Researcher: The target is aspartate 1-decarboxylase, with this sequence: MLRKLLKSKLHRATLTGAELHYEGSLGVDEDLLKAAGLQPNEAVHVWNVNNGSRLQTYVVPAPAGSGAVCLYGSVARKGQAGDVVIIAAFGWMDEEEARVHRPQVVLLGEGNQVKAVR

The starting minibinder is: GAEEEEYARMRAIYRGLKENPEIQKELLELFELNAAEAVSLEEFQEKIQPILEKFKAKAPEVAALWPSYKEFRSGLFEMMFELLSGVDPYFEDN

Computed backbone of the complex, before any changes:
């Protein structure tokens, strides 16, 4: 039996932009994607702690080291640069995997620098 | 340090909600509707405002820990998202 569990999280990322005139996605600094174990096109939830909005999209890489976290397309109406968000990914796991699973939580600070990985 | 202060503020929100379970219930119900997309962002903003004011009135010492009302609100939203996700990083020490 498969269970859906929180796989990883980018905690308190700061949006660097919101651009309506692109295909819908969330652009994320490739270093942050790697720290959170996220693959390009992986589905994520974005929870905006400034305005309470929620959205679902997929991640695409932005230049490594850029600190970029940008909403593209129609989802860009759900946030603006400077908003703080939680980016959460879920995965399907069998009972054995689920029993030992620990979510990988990447804590972000100023400039979307990694403060800690849990 | 700054990280310890931020952690303490979030733990204070948690304790304030625990001490006011009727307010916590109102918040969870509204955030569940938001997660189900059963309310628009505009409806969410309208419905959340009186609940926030009630929580601030019932736990003014919690709100006073935050530098502003805006930051207090963001901390509360973060807490609600964490509670709904089943992840509780602020309570491992208790």
């Amino acid at each position: 039996m498969l269970r859906k569990l929180l796989k990883s999280k980018l905690h308190r990322a700061t949006l660097t932009g919101a651009e309506l005139h692109y295909e819908g996605s969330l652009g994320v600094d490739e270093d942050l994607l790697k720290a959170a174990g996220l693959q390009p096109n992986e589905a994520v939830h974005v929870w905006n702690v400034n305005n309470g909005s929620r959205l679902q999209t997929y991640v695409v890489p932005a230049p490594a080291g850029s600190g970029a976290v940008c909403l593209y397309g129609s989802v860009a109406r759900k946030g603006q640069a400077g908003d703080v968000v939680i980016i959460a990914a879920f995965g399907w796991m069998d009972e054995e995997e689920a029993r030992v699973h620990r979510p990988q939580v990447v804590l972000l600070g100023e400039g979307n620098q990694v403060k800690a990985v849990r | 340090g700054a990280e310890e202060e931020e952690y303490a503020r979030m733990r204070a929100i948690y304790r304030g909600l625990k001490e006011n379970p009727e307010i916590q219930k109102e918040l969870l119900e509204l955030f569940e509707l938001n997660a189900a997309e059963a309310v628009s962002l505009e409806e969410f903003q309208e419905k959340i405002q009186p609940i926030l004011e009630k929580f601030k009135a019932k736990a003014p010492e919690v709100a006073a820990l935050w530098p502003s009302y805006k930051e207090f609100r963001s901390g509360l939203f973060e807490m609600m998202f964490e509670l709904l996700s089943g992840v509780d990083p602020y309570f491992e020490d208790n």

Modeller: All structures and binding outcomes here are computed rather than measured, with each design judged on its predicted interface.

Researcher: The first trial is E78F, in binder helix 5. The glutamate touches the target's H11, R12 and V49, with a hydrogen bond to H11 and a salt bridge to R12. How does phenylalanine fare?

Modeller: It is predicted to impair binding, so the starting design remains the current lead. The variant cannot be placed reliably on the target, leaving its contacts unknown. A rigid aromatic ring may be too bulky for this spot.

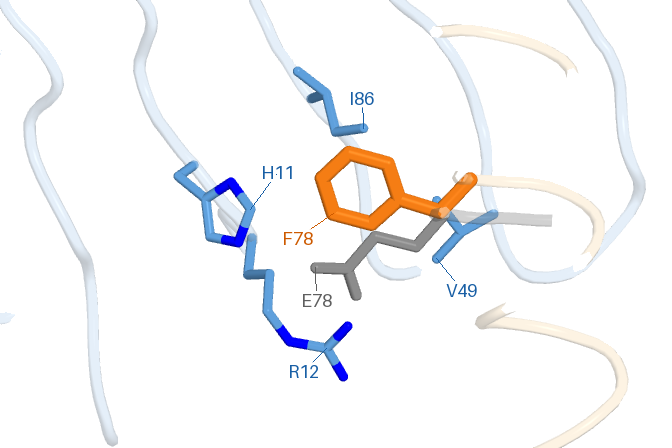
E78F beside target H11, R12, V49 and I86, with the old side chain gray, the new one orange and target residues blue. Only one of the repeated predictions is pictured each time, with dashes for its possible hydrogen bonds; the text goes by what most predictions agree on, which may be fewer bonds.

Researcher: V87, in a binder loop, rests against the target's L6. What does V87D do?

Modeller: That substitution is expected to reduce affinity and is dropped. No dependable bound arrangement emerges, but a carboxylate beside leucine would plausibly lose water without gaining a polar partner.

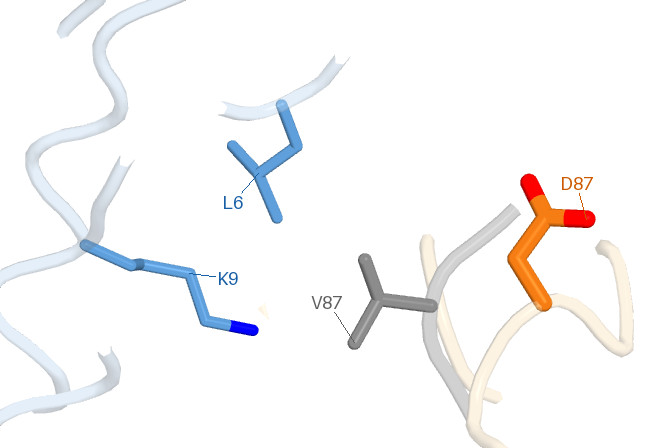
V87D laid onto the earlier design's pose, near target L6 and K9.

Researcher: R73 in binder helix 5 hydrogen-bonds to the backbone of target N50. What about R73N?

Modeller: It comes out behind in the prediction, so arginine stays. The variant's placement is uncertain. Asparagine can also donate hydrogen bonds, but may be too short to reach that target loop.

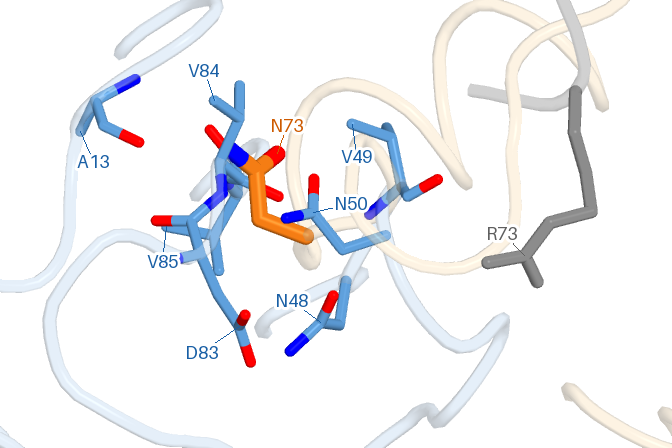
R73N overlaid on the earlier design's pose, with target residues including N48, V49 and N50.

Researcher: Back at the binder valine that touches target L6, how does V87N compare with the current lead?

Modeller: It is predicted to be deleterious, and valine is kept. Again there is no trustworthy pose. Since both charged and uncharged polar replacements fall behind, the likely problem is losing a hydrophobic partner for L6.

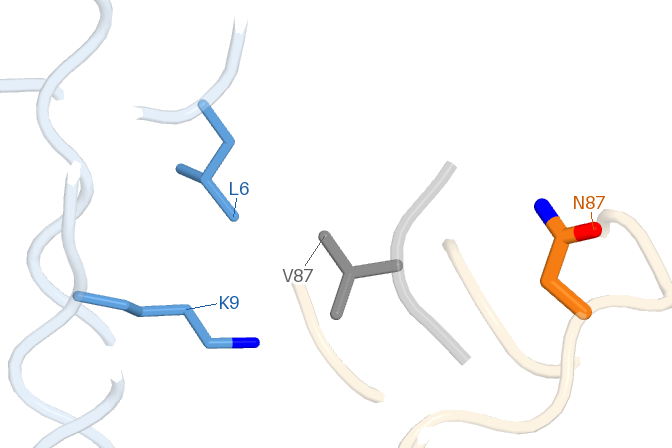
V87N superimposed on the earlier design's pose, beside target L6 and K9.

Researcher: E78L replaces the binder glutamate that bonds with target H11 and R12 and touches V49. What happens?

Modeller: The substitution is predicted to be neutral and is not carried forward. Leucine gives up the polar bonds and lies against the target's H11, V49 and I86. Hydrophobic packing seems to compensate, which suggests that the salt bridge is replaceable.

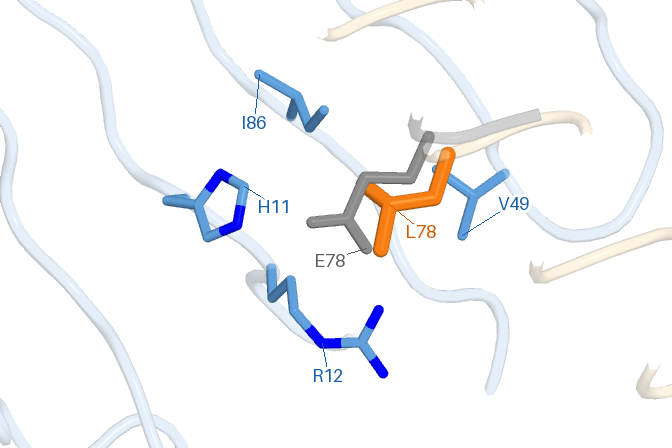
E78L among target H11, R12, V49 and I86.

Researcher: A35, in binder helix 2, sits against target R54. Does A35S change anything?

Modeller: Expected affinity is about the same, so alanine stays. Serine still touches R54, while binder F77 loses contact with target N50. The added hydroxyl apparently finds nothing useful to do.

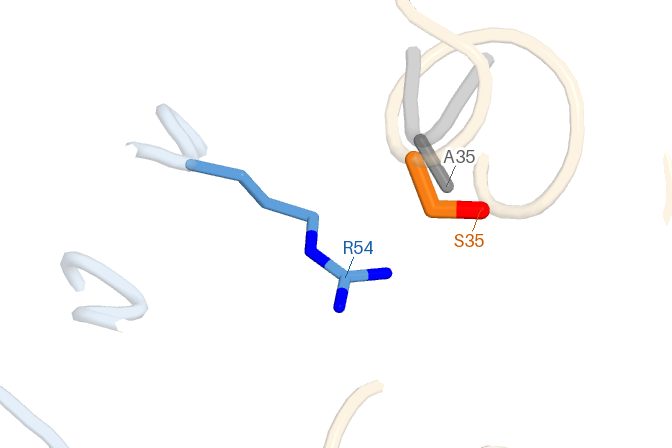
A35S next to target R54.

Researcher: In binder helix 1, E6 forms a salt bridge with target R12. How does E6H turn out?

Modeller: It is predicted to improve binding and becomes the current lead. Histidine packs against R12 in place of the salt bridge. Its ring may suit the flat guanidinium group of arginine, and an exposed ion pair is often worth little because water competes for both charges.

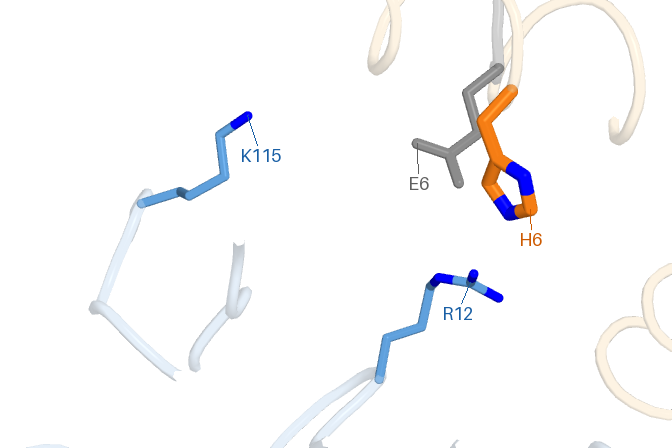
E6H with target R12 and K115.

Researcher: With H6 in place, the next trial is E78D, at the binder glutamate contacting target H11, R12 and V49. What is the outcome?

Modeller: Aspartate is expected to reduce affinity, so E78 remains. It keeps the hydrogen bond to H11, the salt bridge to R12 and contact with V49, but no longer packs against H11 or R12. Elsewhere, binder E3 gains contact with target K115, and binder R73 bonds to the backbone of target N50. Taken with phenylalanine and leucine, this suggests that size and fit matter more than charge at position 78.

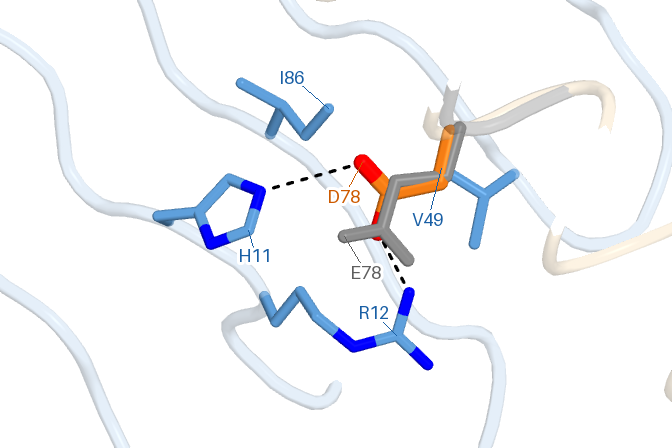
E78D alongside target H11, R12, V49 and I86.

Researcher: E82, in binder helix 5, makes a salt bridge with target K9 and both touches and hydrogen-bonds to target H11. What follows from E82K?

Modeller: The charge reversal is predicted to impair binding and is set aside. The complex is too uncertain to read contacts from, but lysine would presumably face repulsion from K9 where glutamate is attracted.

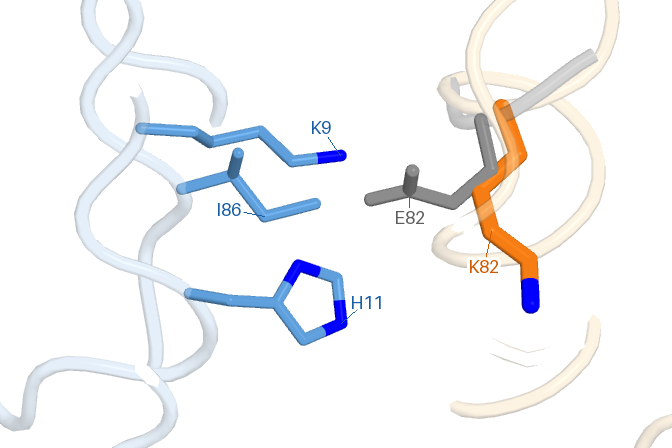
E82K near target K9, H11 and I86.

Researcher: On the same helix, F77 lies against the target's V49, N51 and G52. And F77I?

Modeller: It comes out far ahead in the prediction and joins H6 in the current lead. Isoleucine touches V49 and G52 but not N51, and binder E78 stops packing against target H11. Those contacts alone do not explain so large a gain. Perhaps the smaller side chain lets the helix settle more comfortably against the target loop.

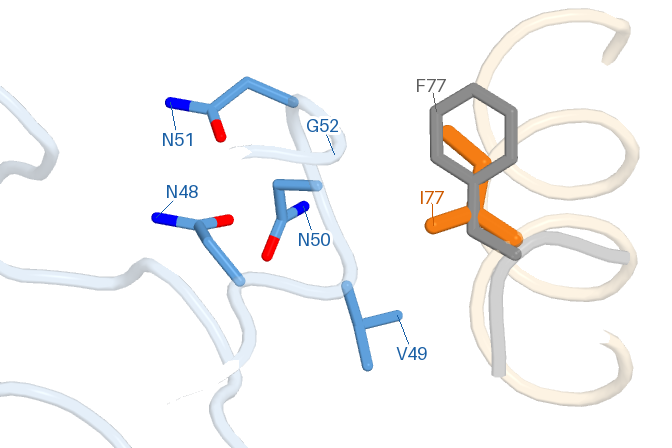
F77I against the target stretch from N48 to G52.

Researcher: L84, also in binder helix 5, has no consistent contact with the target. What does L84E bring?

Modeller: It is expected to enhance affinity and is carried forward. Glutamate lies against target W47 and forms a salt bridge with target R54. Binder N34 shifts its hydrogen bond from the target's G52 backbone to R54, while G52 gains contact with binder L41 and loses it with I77. The likely benefit is that an idle position now offers both packing and a complementary charge.

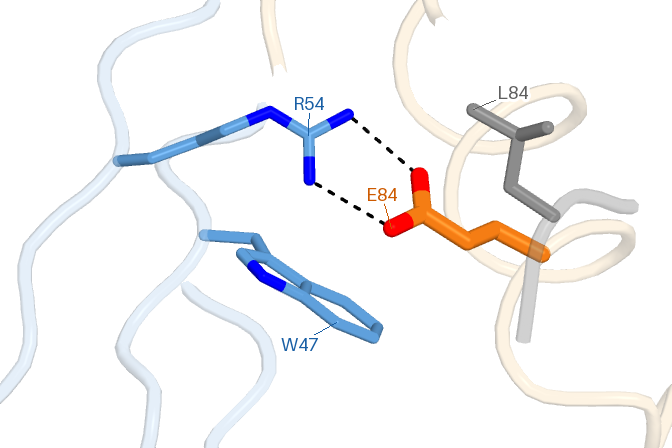
L84E beside target W47 and R54.

Researcher: N34, in binder helix 2, now touches target R54 and hydrogen-bonds to it. How does N34E do?

Modeller: It comes out level in the prediction, and asparagine is retained. Glutamate packs against R54 and forms a salt bridge with it. Target H11 gains contact with binder E82 but loses its hydrogen bond to binder Y90. With E84 already pairing with R54, another acid may add little.

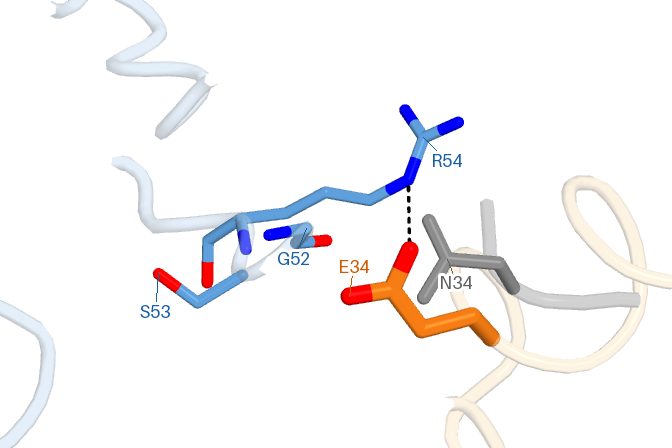
N34E with target G52, S53 and R54.

Researcher: E3, in binder helix 1, only grazes target K115. What about E3I?

Modeller: Predicted binding is essentially unchanged, so the current lead stands. Isoleucine rests on K115, binder Y7 meets target L107, and binder N34 regains its bond to the target's G52 backbone. These additions bring no evident benefit, possibly because position 3 is peripheral.

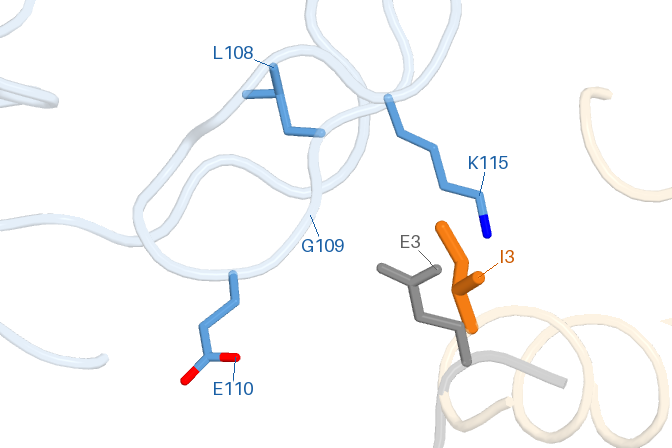
E3I near target L108, G109, E110 and K115.

Researcher: S85, in binder helix 5, hydrogen-bonds to target K9 and touches target W47. Where does S85T land?

Modeller: It is predicted to be neutral and is not adopted. Threonine keeps the W47 contact without the bond to K9. Binder N34 bonds to the target's G52 backbone, and binder E82 packs against target H11. The gains and the loss may simply cancel.

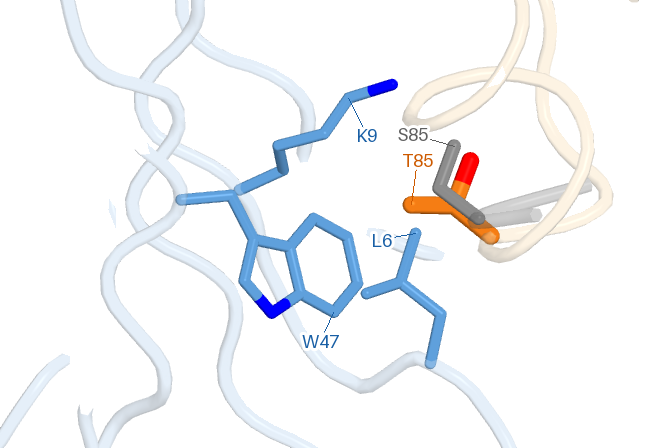
S85T among target L6, K9 and W47.

Researcher: In binder helix 3, L41 covers target N51, G52 and S53. What is the effect of L41F?

Modeller: No real change in affinity is expected, and leucine stays. Phenylalanine touches N51 and S53 only. Binder N34 leaves target R54 for the G52 backbone, binder I77 regains G52, and binder R73 bonds to the backbone of target N50. The larger ring seems to redistribute contacts without improving the overall fit.

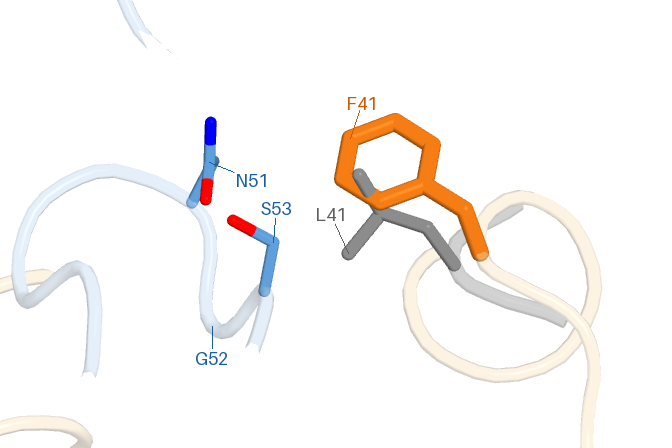
L41F against target N51, G52 and S53.

Researcher: Nearby, binder F44 leans on target G52. How does F44L compare?

Modeller: The prediction puts it about even with the current lead, which keeps F44. Leucine still reaches G52. The backbone of binder F31 gains a hydrogen bond to target R54, while packing is lost between binder N34 and R54 and between binder L41 and target N51. An aromatic ring appears unnecessary here.

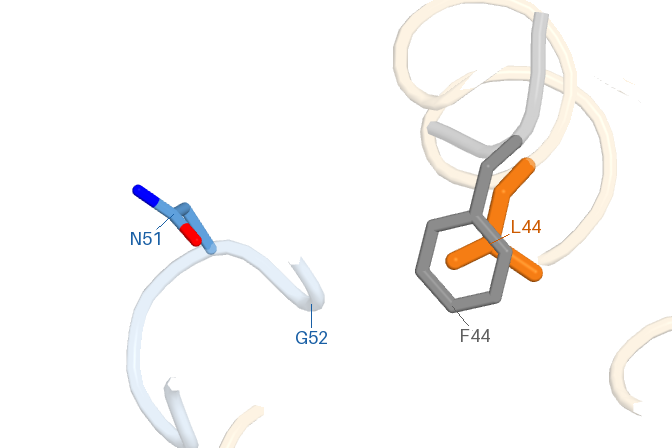
F44L next to target N51 and G52.

Researcher: S85L replaces the binder serine that bonds to target K9 and touches W47. What does the prediction say?

Modeller: The substitution is predicted to be beneficial and enters the current lead. Leucine packs against W47, with no bond to K9. Binder N34 gains a hydrogen bond to the target's G52 backbone, binder S74 gains one to target N50, and binder F81 gains contact with target V49. Leucine probably offers the tryptophan more hydrophobic surface than serine or threonine can.

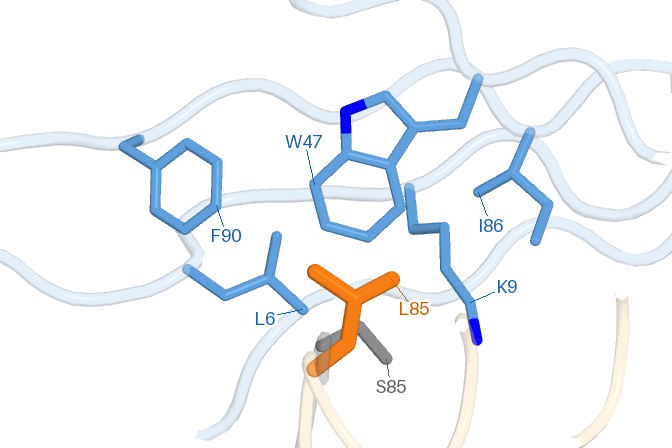
S85L with target L6, K9, W47, I86 and F90.

Researcher: Which design is best overall?

Modeller: The one carrying E6H, F77I, L84E and S85L. It comes out far ahead of the start in the prediction, with a confidently modelled interface. Its sequence is: GAEEEHYARMRAIYRGLKENPEIQKELLELFELNAAEAVSLEEFQEKIQPILEKFKAKAPEVAALWPSYKEFRSGLIEMMFELELGVDPYFEDN

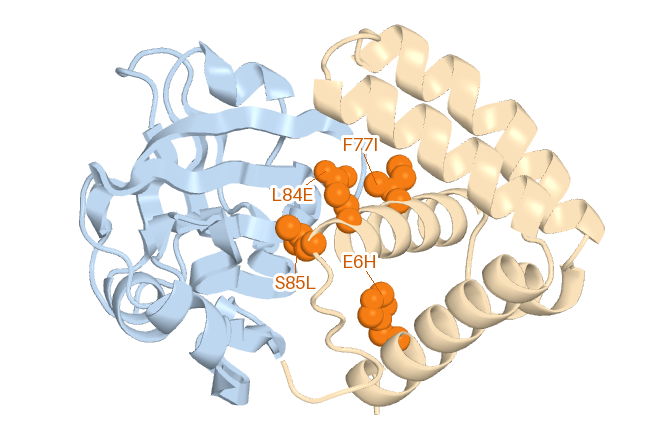
The whole final complex, with the target pale blue, the binder pale orange and the side chains changed by E6H, F77I, L84E and S85L as orange spheres.

Researcher: What does this target want from a binder?

Modeller: The predictions favor a helix that lays hydrophobic side chains across the target's W47, V49 and G52. In binder helix 5, that means isoleucine rather than phenylalanine at 77, F81 spanning the patch, and leucine at 85 against W47. In the following loop, V87 supplies a nonpolar partner for target L6 and P103, while P89 and Y90 meet target H11.

Around that patch, they favor acids facing the target's basic residues, with binder E82 at K9 and binder E84 at R54. Charge pairing is not always preferred, though. Near target R12, histidine does better than glutamate at binder position 6, and position 78 accepts glutamate or leucine. Binder N34, A35, L41, F44 and Q45 line the target from N51 to R54, where the substitutions tried make little predicted difference.

The changes to avoid, on these predictions, are aspartate or asparagine at binder position 87, lysine at 82, shortening R73 to asparagine, and either a bulky phenylalanine or a short aspartate at 78.